The target was a toxin from Tenacibaculum.

Target sequence: MSKLNYQLRKEAQFDLEDIFDYSQDNFGLDIAIKYLNELENTFFNLCEYPHIGKDRSEIKFVVYSFVHKEHLILNKITETKIDILRVLHQSRDLPRFIKYL

Starting nanobody binder, numbered sequentially: QVQLQESGGGLVQAGGSLRLSCTASGRAFVLYTMGWFRQAPGKDREFVAAISGSGSLTDNAGSVKGRFTISRDNAKNTVYLQMNSLKPEDTAVYYCAAKFMSSDLRDYDYYYWGQGTQVTVSS

Predicted starting complex, target first:
Amino acid sequence: MSKLNYQLRKEAQFDLEDIFDYSQDNFGLDIAIKYLNELENTFFNLCEYPHIGKDRSEIKFVVYSFVHKEHLILNKITETKIDILRVLHQSRDLPRFIKYL
Amino acid sequence: QVQLQESGGGLVQAGGSLRLSCTASGRAFVLYTMGWFRQAPGKDREFVAAISGSGSLTDNAGSVKGRFTISRDNAKNTVYLQMNSLKPEDTAVYYCAAKFMSSDLRDYDYYYWGQGTQVTVSS
């Protein structure tokens, strides 16, 4: 069985660094690392089951979203990869961010 | 944000050994995938080796497999490249690179780079 790998775009890497910093500052190092590991497990789940995310084609073609706790993962699916575009706090204006991807 | 500084380059005779070090500054070193790349004059930068944040996954380019070993010491925020059985073809500037949480060690989505350290292997 062929598995996809995930790839983080530059903006998604910065999003995750910001999430880590916020979580460490508010909840401590152990919780911050645990949360980032949970997000990575979610990325692996998307690799295993690429279509469990919500199809957002009503806003922009070929973009999917998936929620993990307080964050929304935006991704694309290619032949070989799950391309993680952004990891945004759920309160963000989603149509705005998707429009400019 | 992470800043990277390589050390340990130099001149060595063919068949010799050299160990490169790269010290990282910044938060959460354990969450960064670390890689080594090299660039010989007039050639494209190429992947050499990478290691996951925990150290549980490593990958090496075929040209260095069995000769180079990547390792890391998360307590010292340092990644190493042990280079054995060096050949003149290994002569290059070696760069340390980092990216945040990635399952594909070979993707060129590394966004943090060191200044590089010269390795010269004489015949």

All structures and binding changes were predicted by computer, not measured at the bench.

## Mutant 1

The binder's CDR1 edits were leucine 31 to isoleucine and tyrosine 32 to isoleucine. Leu31 had rested against target Phe20 and Leu36, and Tyr32 had hydrogen-bonded to target Glu17. Versus the running best, still the starting design, the mutant was predicted to bind more weakly. No reliable pose emerged. Isoleucine cannot replace the tyrosine's hydrogen bond, but either edit could have been responsible.

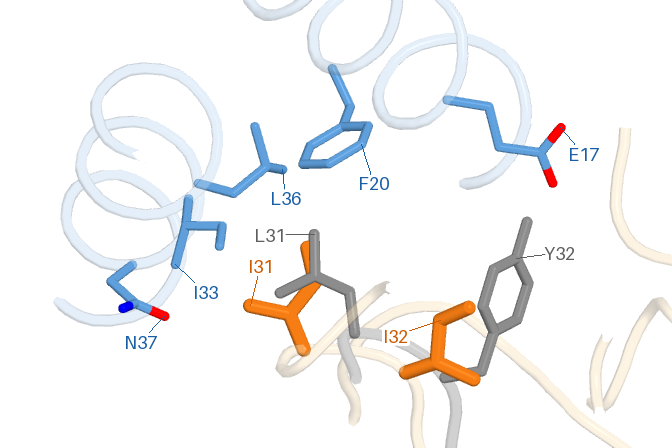
Isoleucines 31 and 32 near target Glu17, Phe20 and Leu36, with old side chains gray, new ones orange and target residues blue. The close-ups each come from a single predicted structure, whose polar contacts are dashed; only those that persist from model to model count as bonds in the text.

## Mutant 2

The edit was serine 56 to glycine, at a CDR2 position without lasting target contact. The mutant was expected to bind about as strongly as the running best. Glycine made no lasting contact either, suggesting little depended on this side chain.

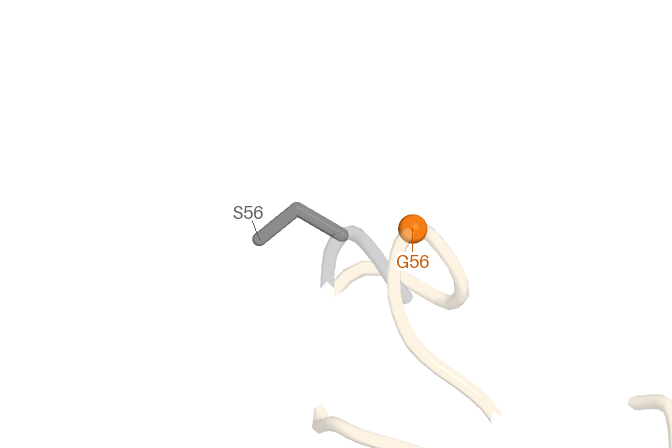
Serine 56 to glycine, with no target residue close enough to draw.

## Mutant 3

Leucine 31 to threonine came with serine 103 to asparagine in CDR3. Leu31 had touched target Phe20 and Leu36; Ser103 had hydrogen-bonded to the target's Tyr6 backbone and touched Tyr6 and Phe44. The pair loosened the predicted hold relative to the running best. Thr31 kept leucine's partners, Asn103 kept only Phe44, and binder Tyr111 lost its hydrogen bond to the target's Lys10 backbone. Neither edit could be blamed alone.

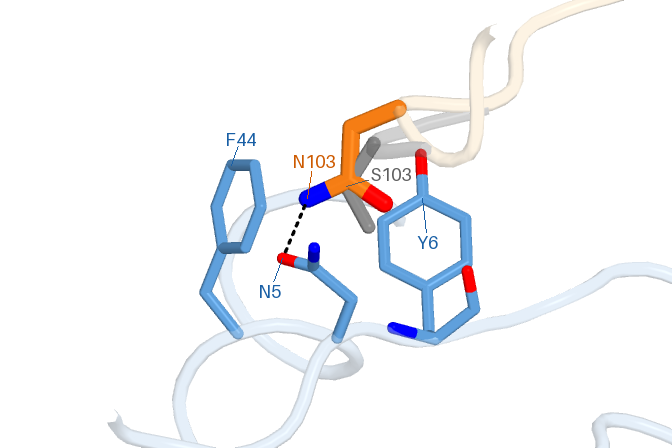
Serine 103 to asparagine near target Asn5, Tyr6 and Phe44.

## Mutant 4

The edits were arginine 27 to asparagine (CDR1) and aspartate 104 to glutamate (CDR3). Arg27 had formed salt bridges with target Asp21 and Asp25, while Asp104 had grazed target Asn5, Tyr6 and Lys81. In silico, affinity was on par with the running best. Asn27 lost the salt bridges, and the longer Glu104 hydrogen-bonded to target Asn5. Either these changes offset each other or the bridges contributed little.

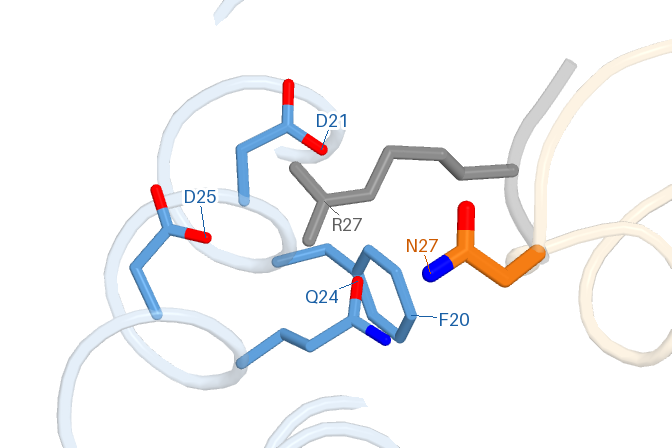
Arginine 27 to asparagine near target Asp21, Gln24 and Asp25.

## Mutant 5

CDR3 received serine 103 to isoleucine and tyrosine 111 to tryptophan. The old residues had hydrogen-bonded to the target backbone at Tyr6 and Lys10, respectively. Modelling suggested that the pair hindered recognition compared with the running best. The pose was too uncertain to read. Both hydroxyls gave way to bulkier groups, but the cause remained unresolved.

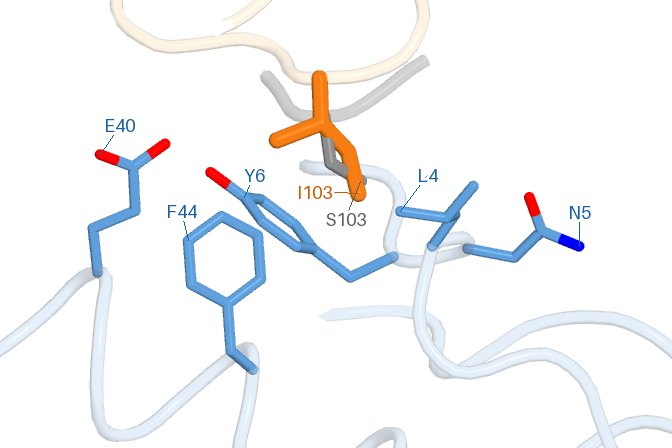
Serine 103 to isoleucine near target Tyr6, Glu40 and Phe44.

## Mutant 6

The edit was leucine 31 to tyrosine, at the contact with target Phe20 and Leu36. It essentially left predicted binding at the level of the running best. Tyr31 kept both partners and added hydrogen bonds to target Asn37 and the Ile33 backbone, while binder Arg27 lost its bond to target Gln24. The ring evidently fitted, but its extra contacts brought no net gain.

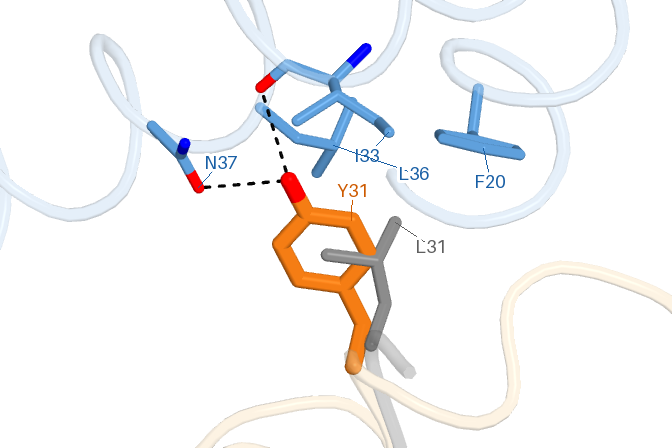
Leucine 31 to tyrosine among target Phe20, Ile33, Leu36 and Asn37.

## Mutant 7

Serine 103 to methionine was paired with aspartate 104 to serine. Ser103 had touched target Tyr6 and Phe44, and Asp104 had only brushed the target. Mutant and running best were predicted to bind about equally. Met103 retained only Phe44, and Ser104 had no stable contact. The hydrogen bond to target Tyr6 seemed dispensable here.

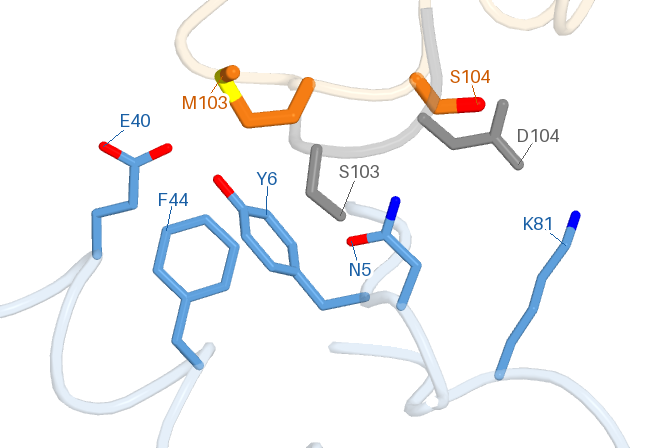
Serine 103 to methionine and aspartate 104 to serine near target Tyr6, Phe44 and Lys81.

## Mutant 8

The edit was leucine 31 to aspartate, replacing the side chain that lay against target Phe20 and Leu36. The mutant was predicted to bind less strongly than the running best. No dependable pose was found. A carboxylate likely suited this hydrophobic patch poorly, since burying a charge is costly.

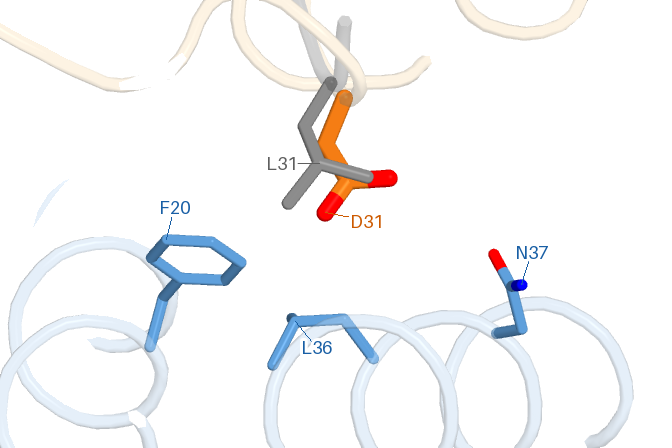
Leucine 31 to aspartate near target Phe20, Leu36 and Asn37.

## Mutant 9

Serine 103 to alanine removed the hydroxyl bonded to the target's Tyr6 backbone. It left the computed hold about as it was in the running best. Ala103 still touched target Tyr6 and Phe44, suggesting that this contact sufficed without the hydrogen bond.

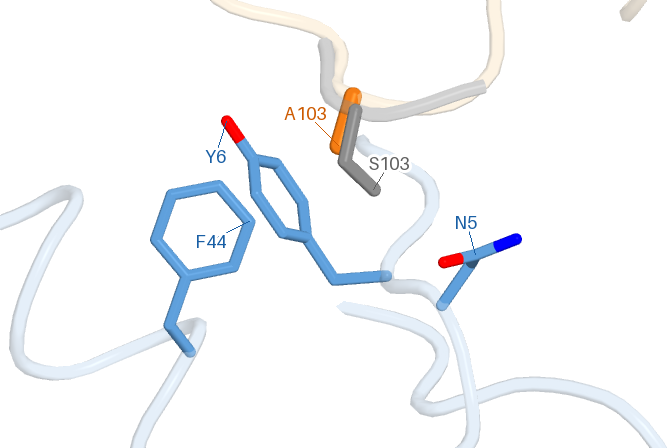
Serine 103 to alanine near target Asn5, Tyr6 and Phe44.

## Mutant 10

The CDR3 edits were serine 103 to tyrosine and aspartate 109 to serine. Ser103 had sat against target Tyr6 and Phe44, and Asp109 had made a backbone hydrogen bond to target Gln13. Predicted affinity roughly matched the running best. Tyr103 kept both aromatic neighbors, Ser109 only skimmed Gln13, and binder Asp107 lost its salt bridge to target Lys81. Position 103 apparently had room for a ring.

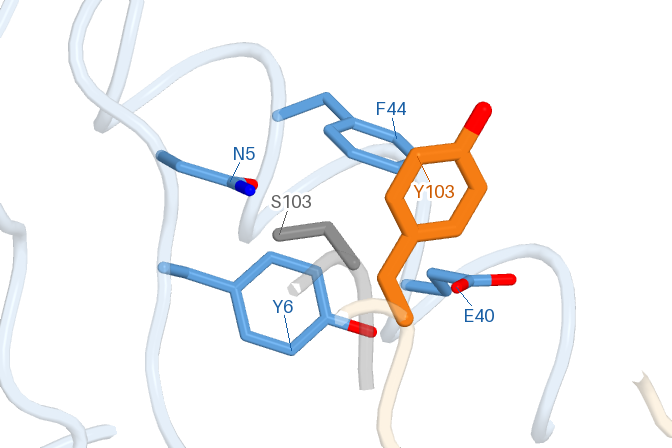
Serine 103 to tyrosine near target Tyr6, Glu40 and Phe44.

## Mutant 11

Valine 30 to isoleucine (CDR1) accompanied aspartate 104 to serine. Val30 had grazed target Ile33, and Asp104 target Asn5, Tyr6 and Lys81. Modelling suggested no real effect on recognition relative to the running best. Ile30 still only grazed Ile33, and Ser104 made no lasting contact. Both positions seemed peripheral in this pose.

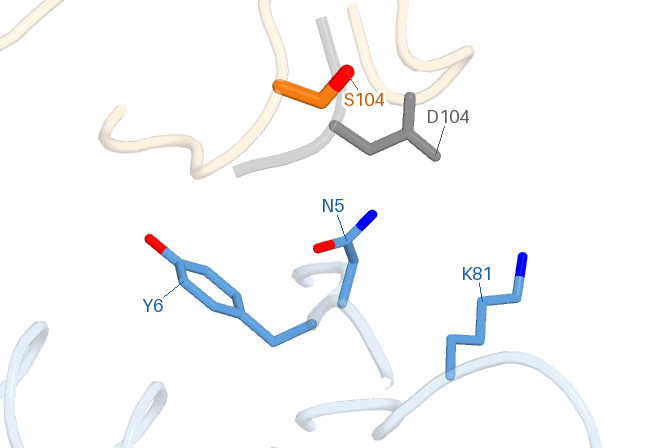
Aspartate 104 to serine near target Asn5, Tyr6 and Lys81.

## Mutant 12

The edits were serine 52 to threonine (CDR2) and phenylalanine 100 to tyrosine (CDR3). Ser52 had lacked a stable contact, while Phe100 had nestled against target Gln13, Leu16, Glu17 and Leu36. Together they greatly boosted predicted binding, and the mutant became the running best.

The pose shifted. Thr52 met target Phe44, and Tyr100 kept only Gln13. Binder Val30 moved onto target Phe20 and Leu36, and Leu31 traded Phe20 for Leu16. The added hydroxyl may have steered the ring off the hydrophobic patch, letting CDR1 settle there, though neither edit was tested alone.

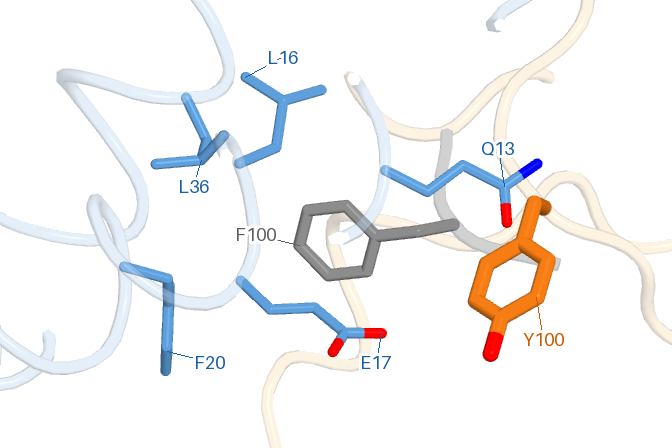
Phenylalanine 100 to tyrosine near target Gln13, Leu16, Glu17 and Leu36.

## Mutant 13

Serine 54 to threonine (CDR2) came with tyrosine 100 to phenylalanine. Ser54 had hydrogen-bonded to target Glu40 through both backbone and side chain, and Tyr100 had touched target Gln13. The mutant was predicted to bind more weakly than the running best. Thr54 bonded to target Asn37 and Glu40 but lost the backbone bond, and Phe100 touched target Leu8, Gln13 and Glu17. The added methyl or the missing hydroxyl could have been the cause.

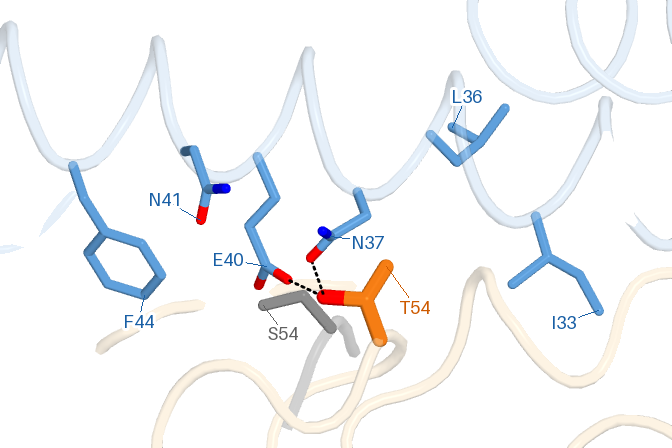
Serine 54 to threonine near target Leu36, Asn37 and Glu40.

## Mutant 14

The edit was leucine 31 to threonine, where leucine now touched target Leu16, Glu17 and Leu36. The mutant was expected to bind more strongly than the running best, and replaced it.

Thr31 kept Leu16 and Leu36 and hydrogen-bonded to target Gln13 through backbone and side chain. Binder Tyr32 regained its bond to target Glu17, and Arg27 gained a salt bridge to target Asp18. Threonine's methyl and hydroxyl likely suited this border between hydrophobic and polar surface. In mutant 3, with the earlier pose and a second edit, it had not reached Gln13.

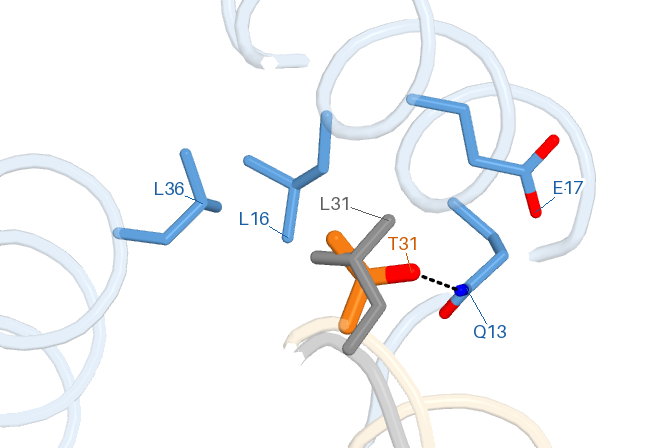
Leucine 31 to threonine among target Gln13, Leu16, Glu17 and Leu36.

## Mutant 15

The edit was glycine 53 to aspartate, where CDR2 had lightly touched target Glu40. It left the predicted hold far looser than in the running best. The pose shifted, Asp53 found no stable partner, and binder Val30 left target Phe20 and Leu36. Repulsion from Glu40, added bulk or the loss of glycine's flexibility may have been responsible.

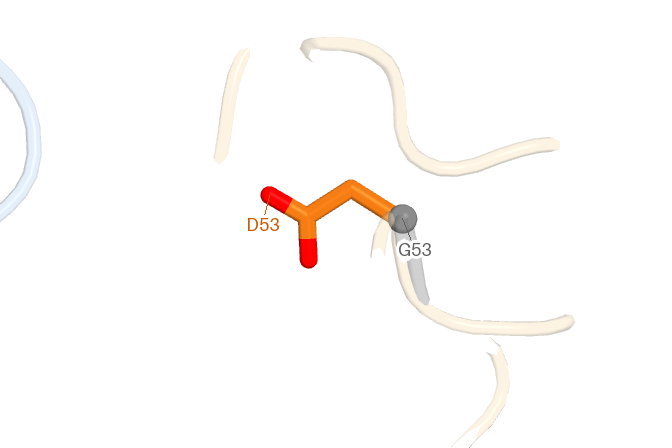
Glycine 53 to aspartate, with the old binder laid onto the new pose and no target residue close enough to draw.

## Mutant 16

Threonine 31 to isoleucine was combined with serine 103 to alanine. Thr31 had hydrogen-bonded to target Gln13, and Ser103 to target Asn5 and the Tyr6 backbone. In silico, affinity declined relative to the running best. Ile31 touched target Glu17 and Leu36, and Ala103 touched Asn5, Tyr6 and Phe44, but the hydrogen bonds were gone. Alanine's earlier neutrality cast suspicion on Ile31, although that test had used the old pose.

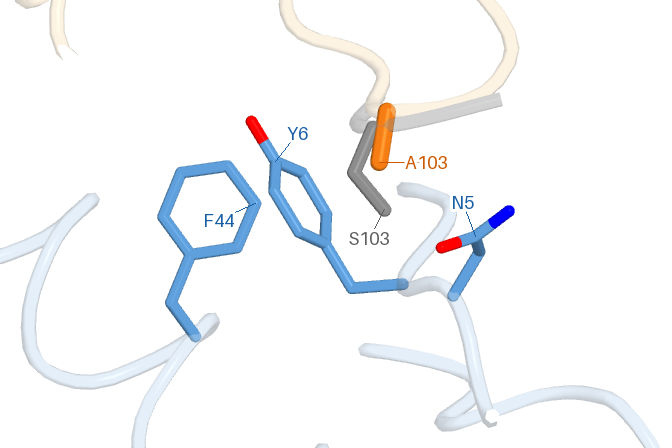
Serine 103 to alanine beside target Asn5, Tyr6 and Phe44.

## The overall best and what the predictions favored

Mutant 14 was best overall, carrying leucine 31 to threonine, serine 52 to threonine and phenylalanine 100 to tyrosine. It was predicted to bind far better than the start, with a confidently modelled interface.

Final sequence: QVQLQESGGGLVQAGGSLRLSCTASGRAFVTYTMGWFRQAPGKDREFVAAITGSGSLTDNAGSVKGRFTISRDNAKNTVYLQMNSLKPEDTAVYYCAAKYMSSDLRDYDYYYWGQGTQVTVSS

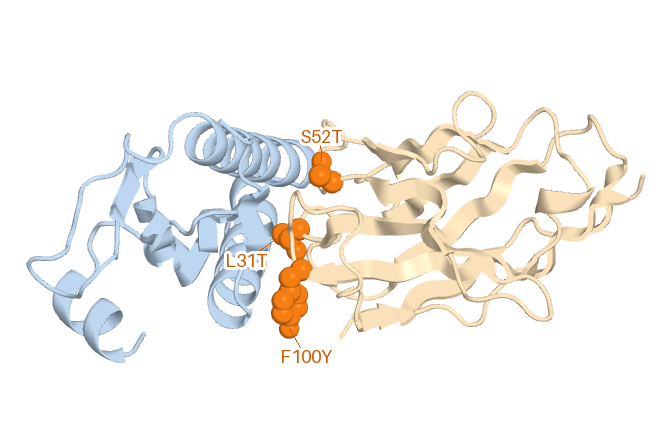
The final complex, target pale blue and binder pale orange, with side chains that differ from the start as orange spheres.

On the target's helices, the predictions favored hydrophobic contact bordered by hydrogen bonds. Binder Val30 covered target Phe20 and Leu36, small polar Thr31 bonded to Gln13, and Tyr32 and Arg27 met the acidic stretch around Glu17. Thr52 and Tyr100 were favored as a pair, with the hydroxyls of Thr52 and Ser54 engaging target Glu40 in the final model.

Binder Met101 and Ser103 paired backbone to backbone with the target strand at Leu8 and Tyr6. Positions 56, 103 and 104 tolerated several changes in the starting pose without predicted gain.

The predictions argued against aspartate at binder position 31, beside the hydrophobic patch, and especially at 53, beside target Glu40. Isoleucine at 31 and undoing Tyr100 were also disfavored, though only in combination with other edits.